# Interface mutations in a minibinder against a chalcone isomerase domain-containing protein

The target is a chalcone isomerase domain-containing protein from Pseudomonadota, and the sequence shown may represent one domain of it.

Target sequence: MKKIAACALLACVTATFLSKPVQGSETTPLPGTVLAGQGTMRFFGLEVYQARLWVSPGFAPERYGDQPLALALTYQRNFTAQAIAKRSIEEMRRVAPFSNEQAERWQAALQAALPDVKPGDTLTGIYRPGGGAVFRMGDKVVGEVADPEFARLFFGIWLSPNTSEPALRQALLASRNTSGSP

The starting design is a 67-residue helical minibinder: MSKRERVKKFKNELIKFFGPEEFVKDLRKKKKKNGDEEDLEDITPDNLDNSYDLTESLYDDYLASQQ

Predicted structure:
Amino acid sequence: MKKIAACALLACVTATFLSKPVQGSETTPLPGTVLAGQGTMRFFGLEVYQARLWVSPGFAPERYGDQPLALALTYQRNFTAQAIAKRSIEEMRRVAPFSNEQAERWQAALQAALPDVKPGDTLTGIYRPGGGAVFRMGDKVVGEVADPEFARLFFGIWLSPNTSEPALRQALLASRNTSGSP
Amino acid sequence: MSKRERVKKFKNELIKFFGPEEFVKDLRKKKKKNGDEEDLEDITPDNLDNSYDLTESLYDDYLASQQ
Repeated sequence: MKKIAACALLACVTATFLSKPVQGSETTPLPGTVLAGQGTMRFFGLEVYQARLWVSPGFAPERYGDQPLALALTYQRNFTAQAIAKRSIEEMRRVAPFSNEQAERWQAALQAALPDVKPGDTLTGIYRPGGGAVFRMGDKVVGEVADPEFARLFFGIWLSPNTSEPALRQALLASRNTSGSP
Repeated sequence: MSKRERVKKFKNELIKFFGPEEFVKDLRKKKKKNGDEEDLEDITPDNLDNSYDLTESLYDDYLASQQ
């Protein structure tokens, strides 16, 4: 079953994408950004989290690392900080190569910066080019990884063309796609 | 690969991703949804191989969601 490893089977079961209007009244977690889109992450049909992406005006997905953005994940499951960090490092390898020593340092740093999550918790990652990744639980900052290379690859998990979840990427970028992007 | 092998691989991927305790919760929820609310506590992380029929039922739900 080669398809199981691809996660590409996140079923563009079309109904959820078409039935969810984007509302412009949501408060941005990062001043100066606008909602670009939202989607649901599923694993073998089971909901993991709902994701929302805010981007700067003029955002170009192919250069996502050049402008500030925020990604809010509202979890539907329990995950430990350890599990999130481990999975994140694994997914970052799809974005670009890095050494095992970087992976170990980044995994430890991310695990230390993240909380455990429960259903209903919203964990927001805030990205600023040249800086790092700042993490909030609700409106409280809970951690940071102050490493620009890490941060670019971390947000590449969702925004890189090499993401394991291309349907989620498309949903997160939905209003950018309607503005004439290919 | 046989259906039994596909169901076991599905189980192993879910346990790897969500952990055995979250998988137990999914099995208990499925058993309850099937109208069988007895002995939910008999499903534990240590005896998941005994829940093939429930796991297969979850797998069938997943396949149906791919339509």

The site on the target comprises Met41, Phe43, Leu46 and Val48 in strands, Phe44, Gly45, Arg77, Asn78 and Phe79 in loops, and Arg87 in a helix. All structures described here are computed models, and the binding outcomes are predictions drawn from them, not measurements.

Initially, binder helix 1 presents Phe10, Glu13, Leu14, Phe17 and Phe18 to the site, helix 2 presents Glu22 and Asp26, and helix 3 presents Tyr62. Each binder mutant is made from, and compared with, the best design so far, called the template.

## Helix 1 and its neighbors at the aromatic patch

Engineered into the starting design, the E13F mutation is predicted to loosen binding greatly. Binder Glu13 rests against target Phe43 and Phe44, presumably through the aliphatic part of its side chain. A third ring might seem compatible with these two, but the mutant cannot be placed reliably on the target, so its contacts offer no explanation.

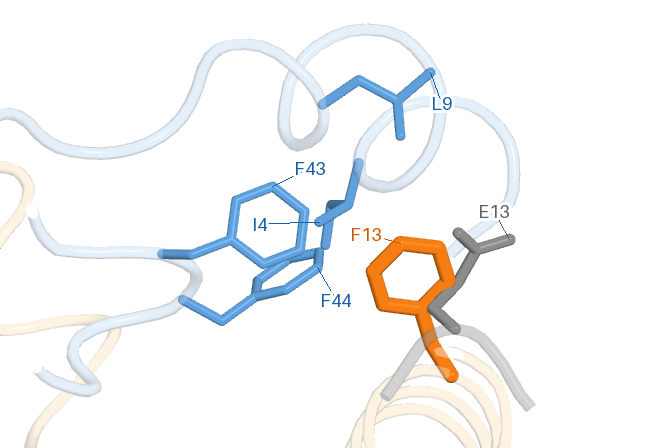
E13F is shown with target Phe43 and Phe44, with the old side chain in gray, the new one in orange and target residues in blue. These views use one predicted model apiece and draw its polar contacts as dashes; the text counts only contacts that most of the models share.

Per the model, F18P+E22L probably lowers affinity by a wide margin. In the template, binder Phe18 contacts target Phe43, Leu46, Val48, Arg77 and Phe79, while binder Glu22 hydrogen-bonds to target Asn78. The mutant has no dependable binding mode. Proline removes the ring and may distort helix 1, and the leucine side chain cannot hydrogen-bond, so either mutation could be responsible.

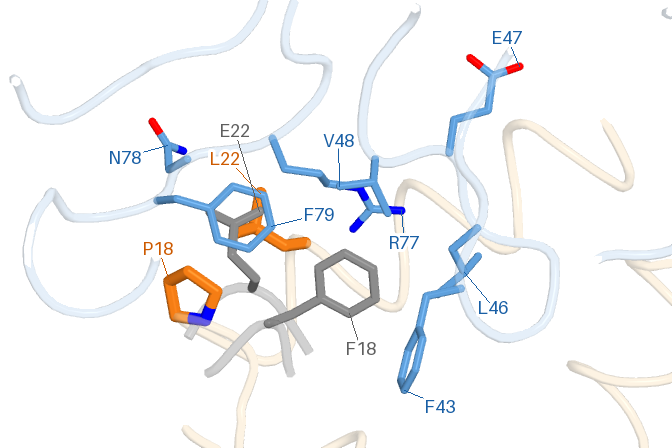
F18P+E22L is overlaid on the template's pose, near target Phe43, Leu46, Val48, Arg77, Asn78 and Phe79.

Introduced into this binder, F10M is a predicted improvement for binding. Binder Met10 in helix 1 lies against target Phe44, as the phenylalanine did, and the binder shifts on the site. A flexible thioether side chain may keep the hydrophobic contact while letting the helix settle more favorably. This mutant becomes the template.

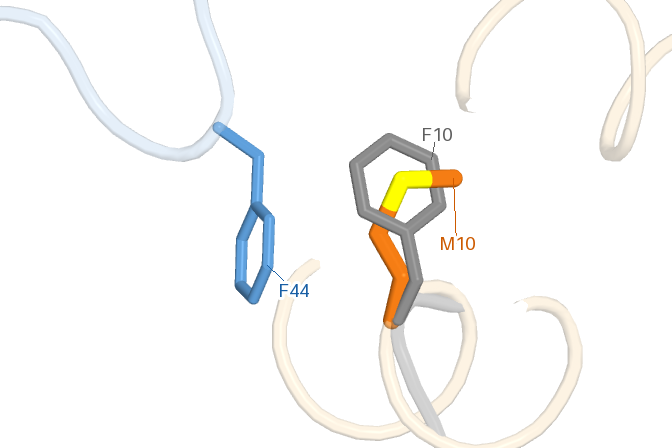
F10M is shown beside target Phe44, with the previous binder overlaid on the new pose.

In the new template, F18Q+Y62F is expected to loosen binding severely. Glutamine puts a polar amide where binder Phe18 meets a largely hydrophobic surface, and Y62F removes the hydroxyl from the helix 3 residue that touches target Phe44. No reliable complex emerges. Loss of the Phe18 ring is a plausible cause, although the two effects are not separated.

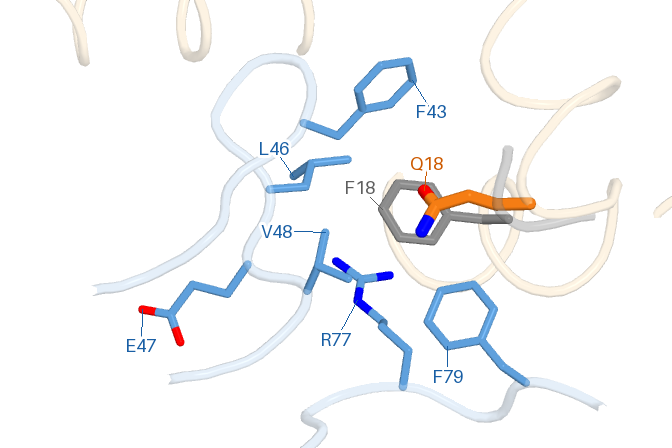
F18Q is superimposed on the template's pose among target Phe43, Leu46, Val48, Arg77 and Phe79.

According to the model, L14M probably leaves affinity about the same. Binder Leu14 reaches target Phe43, Phe44 and Leu46, whereas methionine retains only Phe44. The contacts do not explain why this narrower footprint is tolerated. The template keeps Leu14.

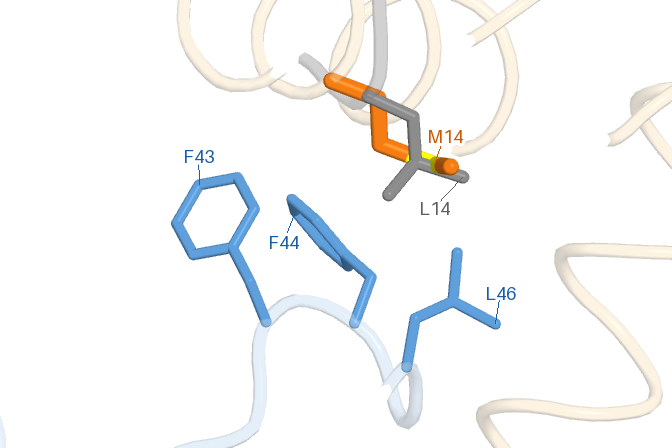
L14M is shown with target Phe43, Phe44 and Leu46.

L14I+F18A is a major setback for predicted binding. The binder repositions, with Ile14 still touching the same target residues as leucine. Binder Ala18, however, reaches only target Phe79, giving up Phe43, Leu46, Val48 and Arg77. A methyl group probably cannot fill the space left by the ring, though a cost from the β-branched isoleucine is not excluded.

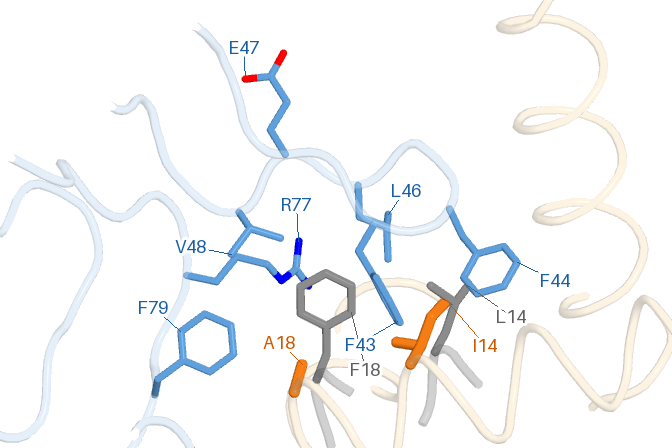
L14I+F18A is shown with target Phe43, Phe44, Leu46, Val48, Arg77 and Phe79.

## Helix 2 and the margins of the site

Engineered into the template, the D26I mutation tightens modeled binding. Binder Asp26 forms a salt bridge with target Arg77 and, in this template, also touches target Leu46. Isoleucine gives up the charge pair and nestles against both residues as the pose adjusts. Nonpolar contact with the leucine and the arginine's aliphatic stem appears to be worth more here than the salt bridge. D26I is carried forward with F10M.

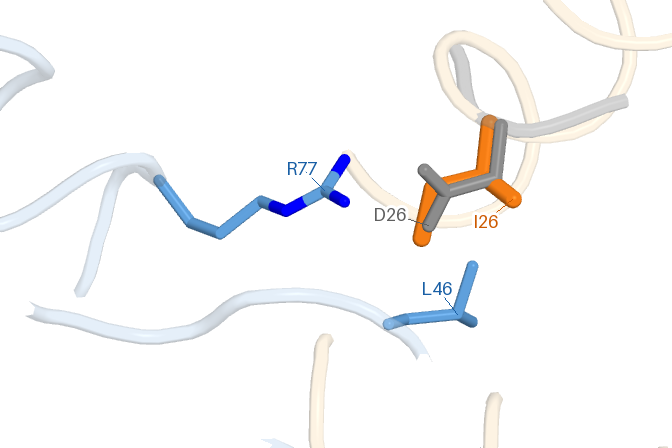
D26I is shown with target Leu46 and Arg77, with the previous binder superimposed on the new pose.

Per the model, E13V+Y62R probably lowers affinity sharply. Binder Val13 still meets target Phe43 and Phe44, and binder Arg62 still meets target Phe44, so the contact partners do not account for the loss. Valine's low helix propensity or the new positive charge beside a hydrophobic patch could contribute.

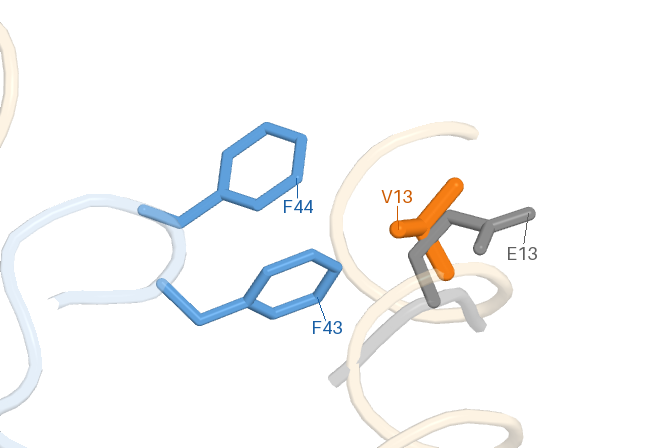
E13V is shown next to target Phe43 and Phe44.

Introduced into this binder, E37D is predicted to be a neutral change for binding. Binder residue 37 lies in a loop and makes no persistent contact with the target as either glutamate or aspartate. Shortening a remote side chain while keeping its charge presumably leaves the interface undisturbed. The mutation is not retained.

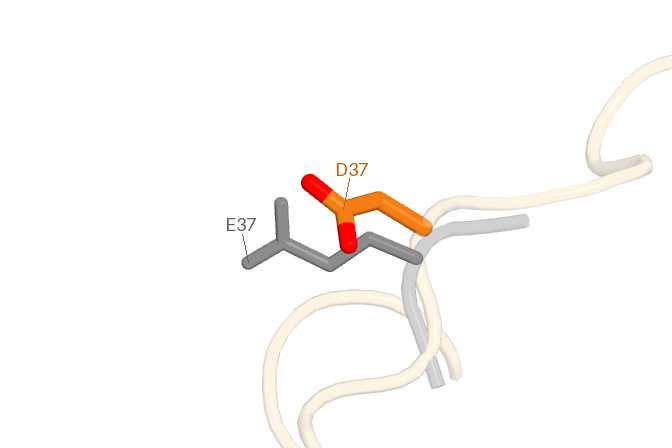
E37D is shown with no target residue near enough to be drawn.

The E22D mutation is computed to loosen binding. Binder Glu22 in helix 2 now lies against target Asn78 as well as hydrogen-bonding to it, whereas aspartate only grazes that residue. Both side chains are acidic, which suggests that the reach of glutamate's extra methylene matters. Glu22 stays.

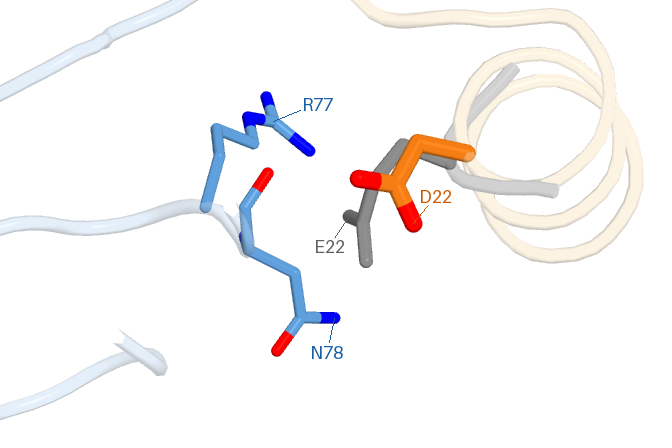
E22D is shown with target Arg77 and Asn78.

In the model, I26G probably causes a large drop in affinity. Binder Gly26 loses the contact with target Leu46 and scarcely reaches target Arg77. It supplies neither isoleucine's nonpolar bulk nor aspartate's charge, and its flexibility may also destabilize helix 2. The template keeps Ile26.

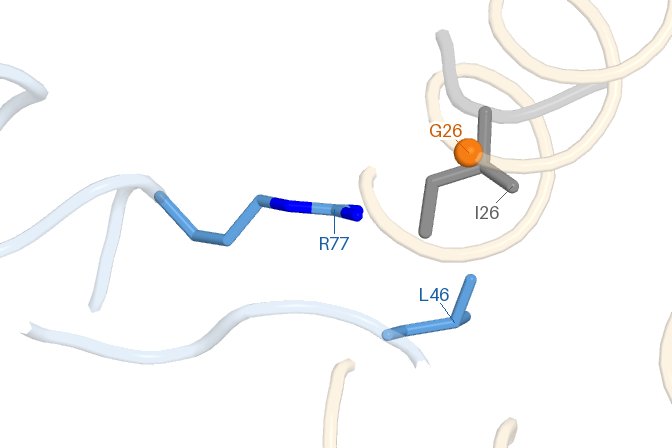
I26G is shown beside target Leu46 and Arg77.

## Helices 1 and 2 across the hydrophobic surface and its polar rim

Introduced into the template, R6V+F18I is a severe setback for predicted binding. Binder position 6 has no sustained target contact before or after mutation. Binder Ile18 only brushes target Leu46, Arg77 and Phe79, and no longer meets Phe43 or Val48. Packing is also lost between binder Phe17 and target Phe79, and between binder Glu22 and target Asn78. Hydrophobicity alone therefore seems insufficient at position 18, although R6V may have an indirect effect.

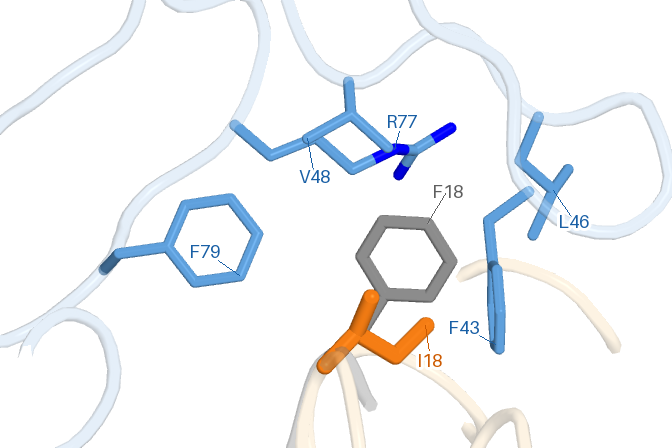
F18I is shown among target Phe43, Leu46, Val48, Arg77 and Phe79.

Engineered together, M10L+E22H is expected to loosen binding greatly. Leucine introduces branching where binder Met10 meets target Phe44, and histidine replaces the binder carboxylate that hydrogen-bonds to target Asn78. The mutant's placement is too uncertain to assign new contacts. The result fits the sensitivity of position 22 seen with E22D, but it does not isolate either mutation.

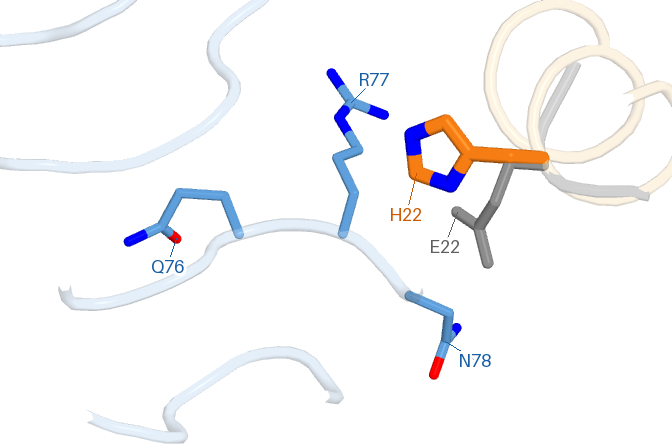
E22H is overlaid on the template's pose near target Gln76, Arg77 and Asn78.

Per the model, K29E+K32I probably boosts affinity for the target. Neither of these helix 2 lysines engages the target consistently in the template. Binder Glu29 now forms a salt bridge with target Arg77, and binder Glu22 gains one with the same arginine, while binder Ile32 makes no lasting contact. Charge reversal near the arginine is the likelier source of the gain, although K29E is not examined alone. Both mutations enter the template.

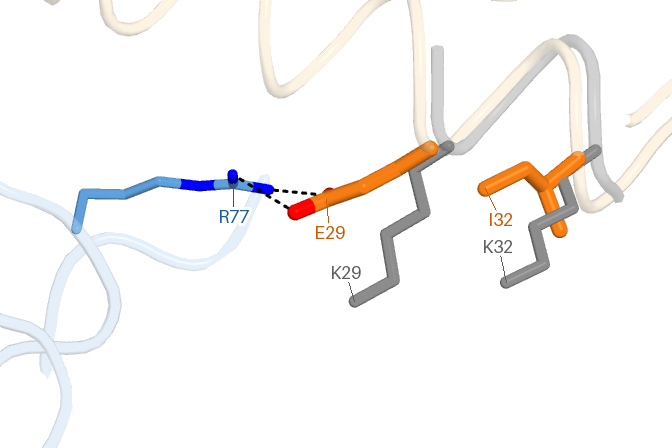
K29E+K32I is shown with target Arg77.

Introduced into this binder, F17E is a large setback for modeled binding. Binder Phe17 in helix 1 contacts target Phe43, Val48, Phe79 and Arg87. Glutamate keeps the Phe43 contact and forms a salt bridge with Arg87, but loses Val48 and Phe79. The charge pair apparently cannot repay the lost aromatic packing and the cost of placing a carboxylate against nonpolar residues.

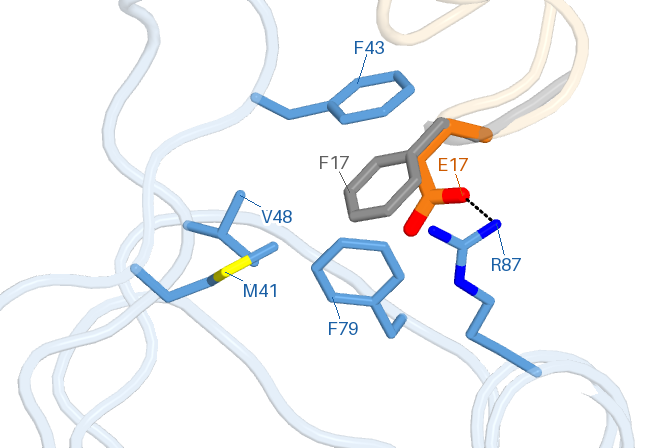
F17E is shown with target Met41, Phe43, Val48, Phe79 and Arg87.

Built into the template, L14F+E22K is predicted to weaken binding drastically. Binder Leu14 fits against target Phe43, Phe44 and Leu46. Binder Glu22 pairs with target Arg77 and hydrogen-bonds to both the backbone and the side chain of target Asn78. The mutant adopts no trustworthy pose. Lysine may repel the arginine, and the larger ring at position 14 may crowd the hydrophobic patch. Neither mutation is kept.

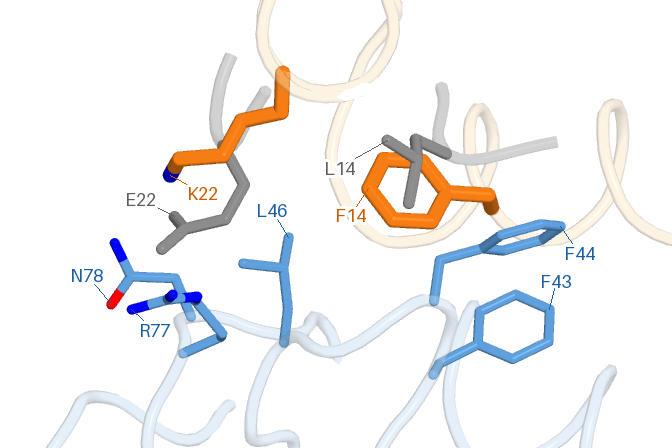
L14F+E22K is shown with target Phe43, Phe44, Leu46, Arg77 and Asn78.

## The complete interface

The best design overall carries F10M+D26I+K29E+K32I. It is predicted to bind far better than the starting design, and its interface is modeled with confidence.

Final sequence: MSKRERVKKMKNELIKFFGPEEFVKILREKKIKNGDEEDLEDITPDNLDNSYDLTESLYDDYLASQQ

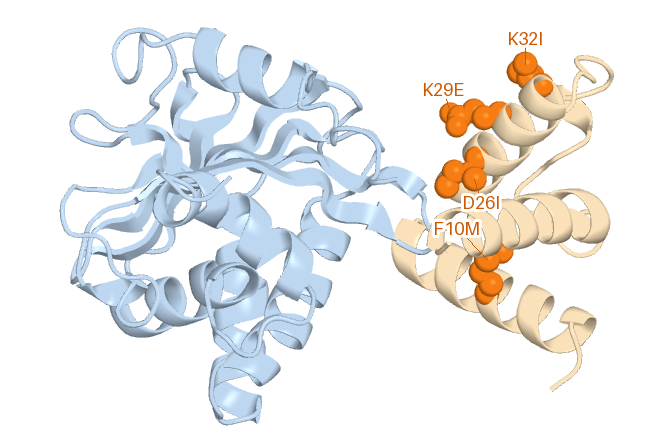
The whole final complex is shown with the target in pale blue, the binder in pale orange and the side chains that differ from the start as orange spheres.

The predictions favor a hydrophobic face on binder helix 1, with Phe17 and Phe18 covering target Phe43, Val48 and Phe79. The evidence for Phe17 comes from a single mutation, whereas Phe18 is replaced only in double mutants, all predicted to bind far worse. Around target Phe44, the models prefer methionine to phenylalanine at binder position 10 and accept leucine or methionine at position 14. Binder Glu13 and Tyr62 complete this patch, although Tyr62 is never varied alone.

On binder helix 2, the predictions favor nonpolar isoleucine at position 26, against target Leu46 and Arg77, with an acidic side chain on either side. Binder Glu22 has the length to engage target Asn78, and it shares target Arg77 with binder Glu29, whose benefit is inferred from a double mutant.

The models disfavor giving up either central ring, placing phenylalanine at binder position 13 or glycine at position 26, and shortening Glu22 or, less certainly, removing its charge. Salt bridges appear useful on this target when they add to hydrophobic packing, and unfavorable when they take its place.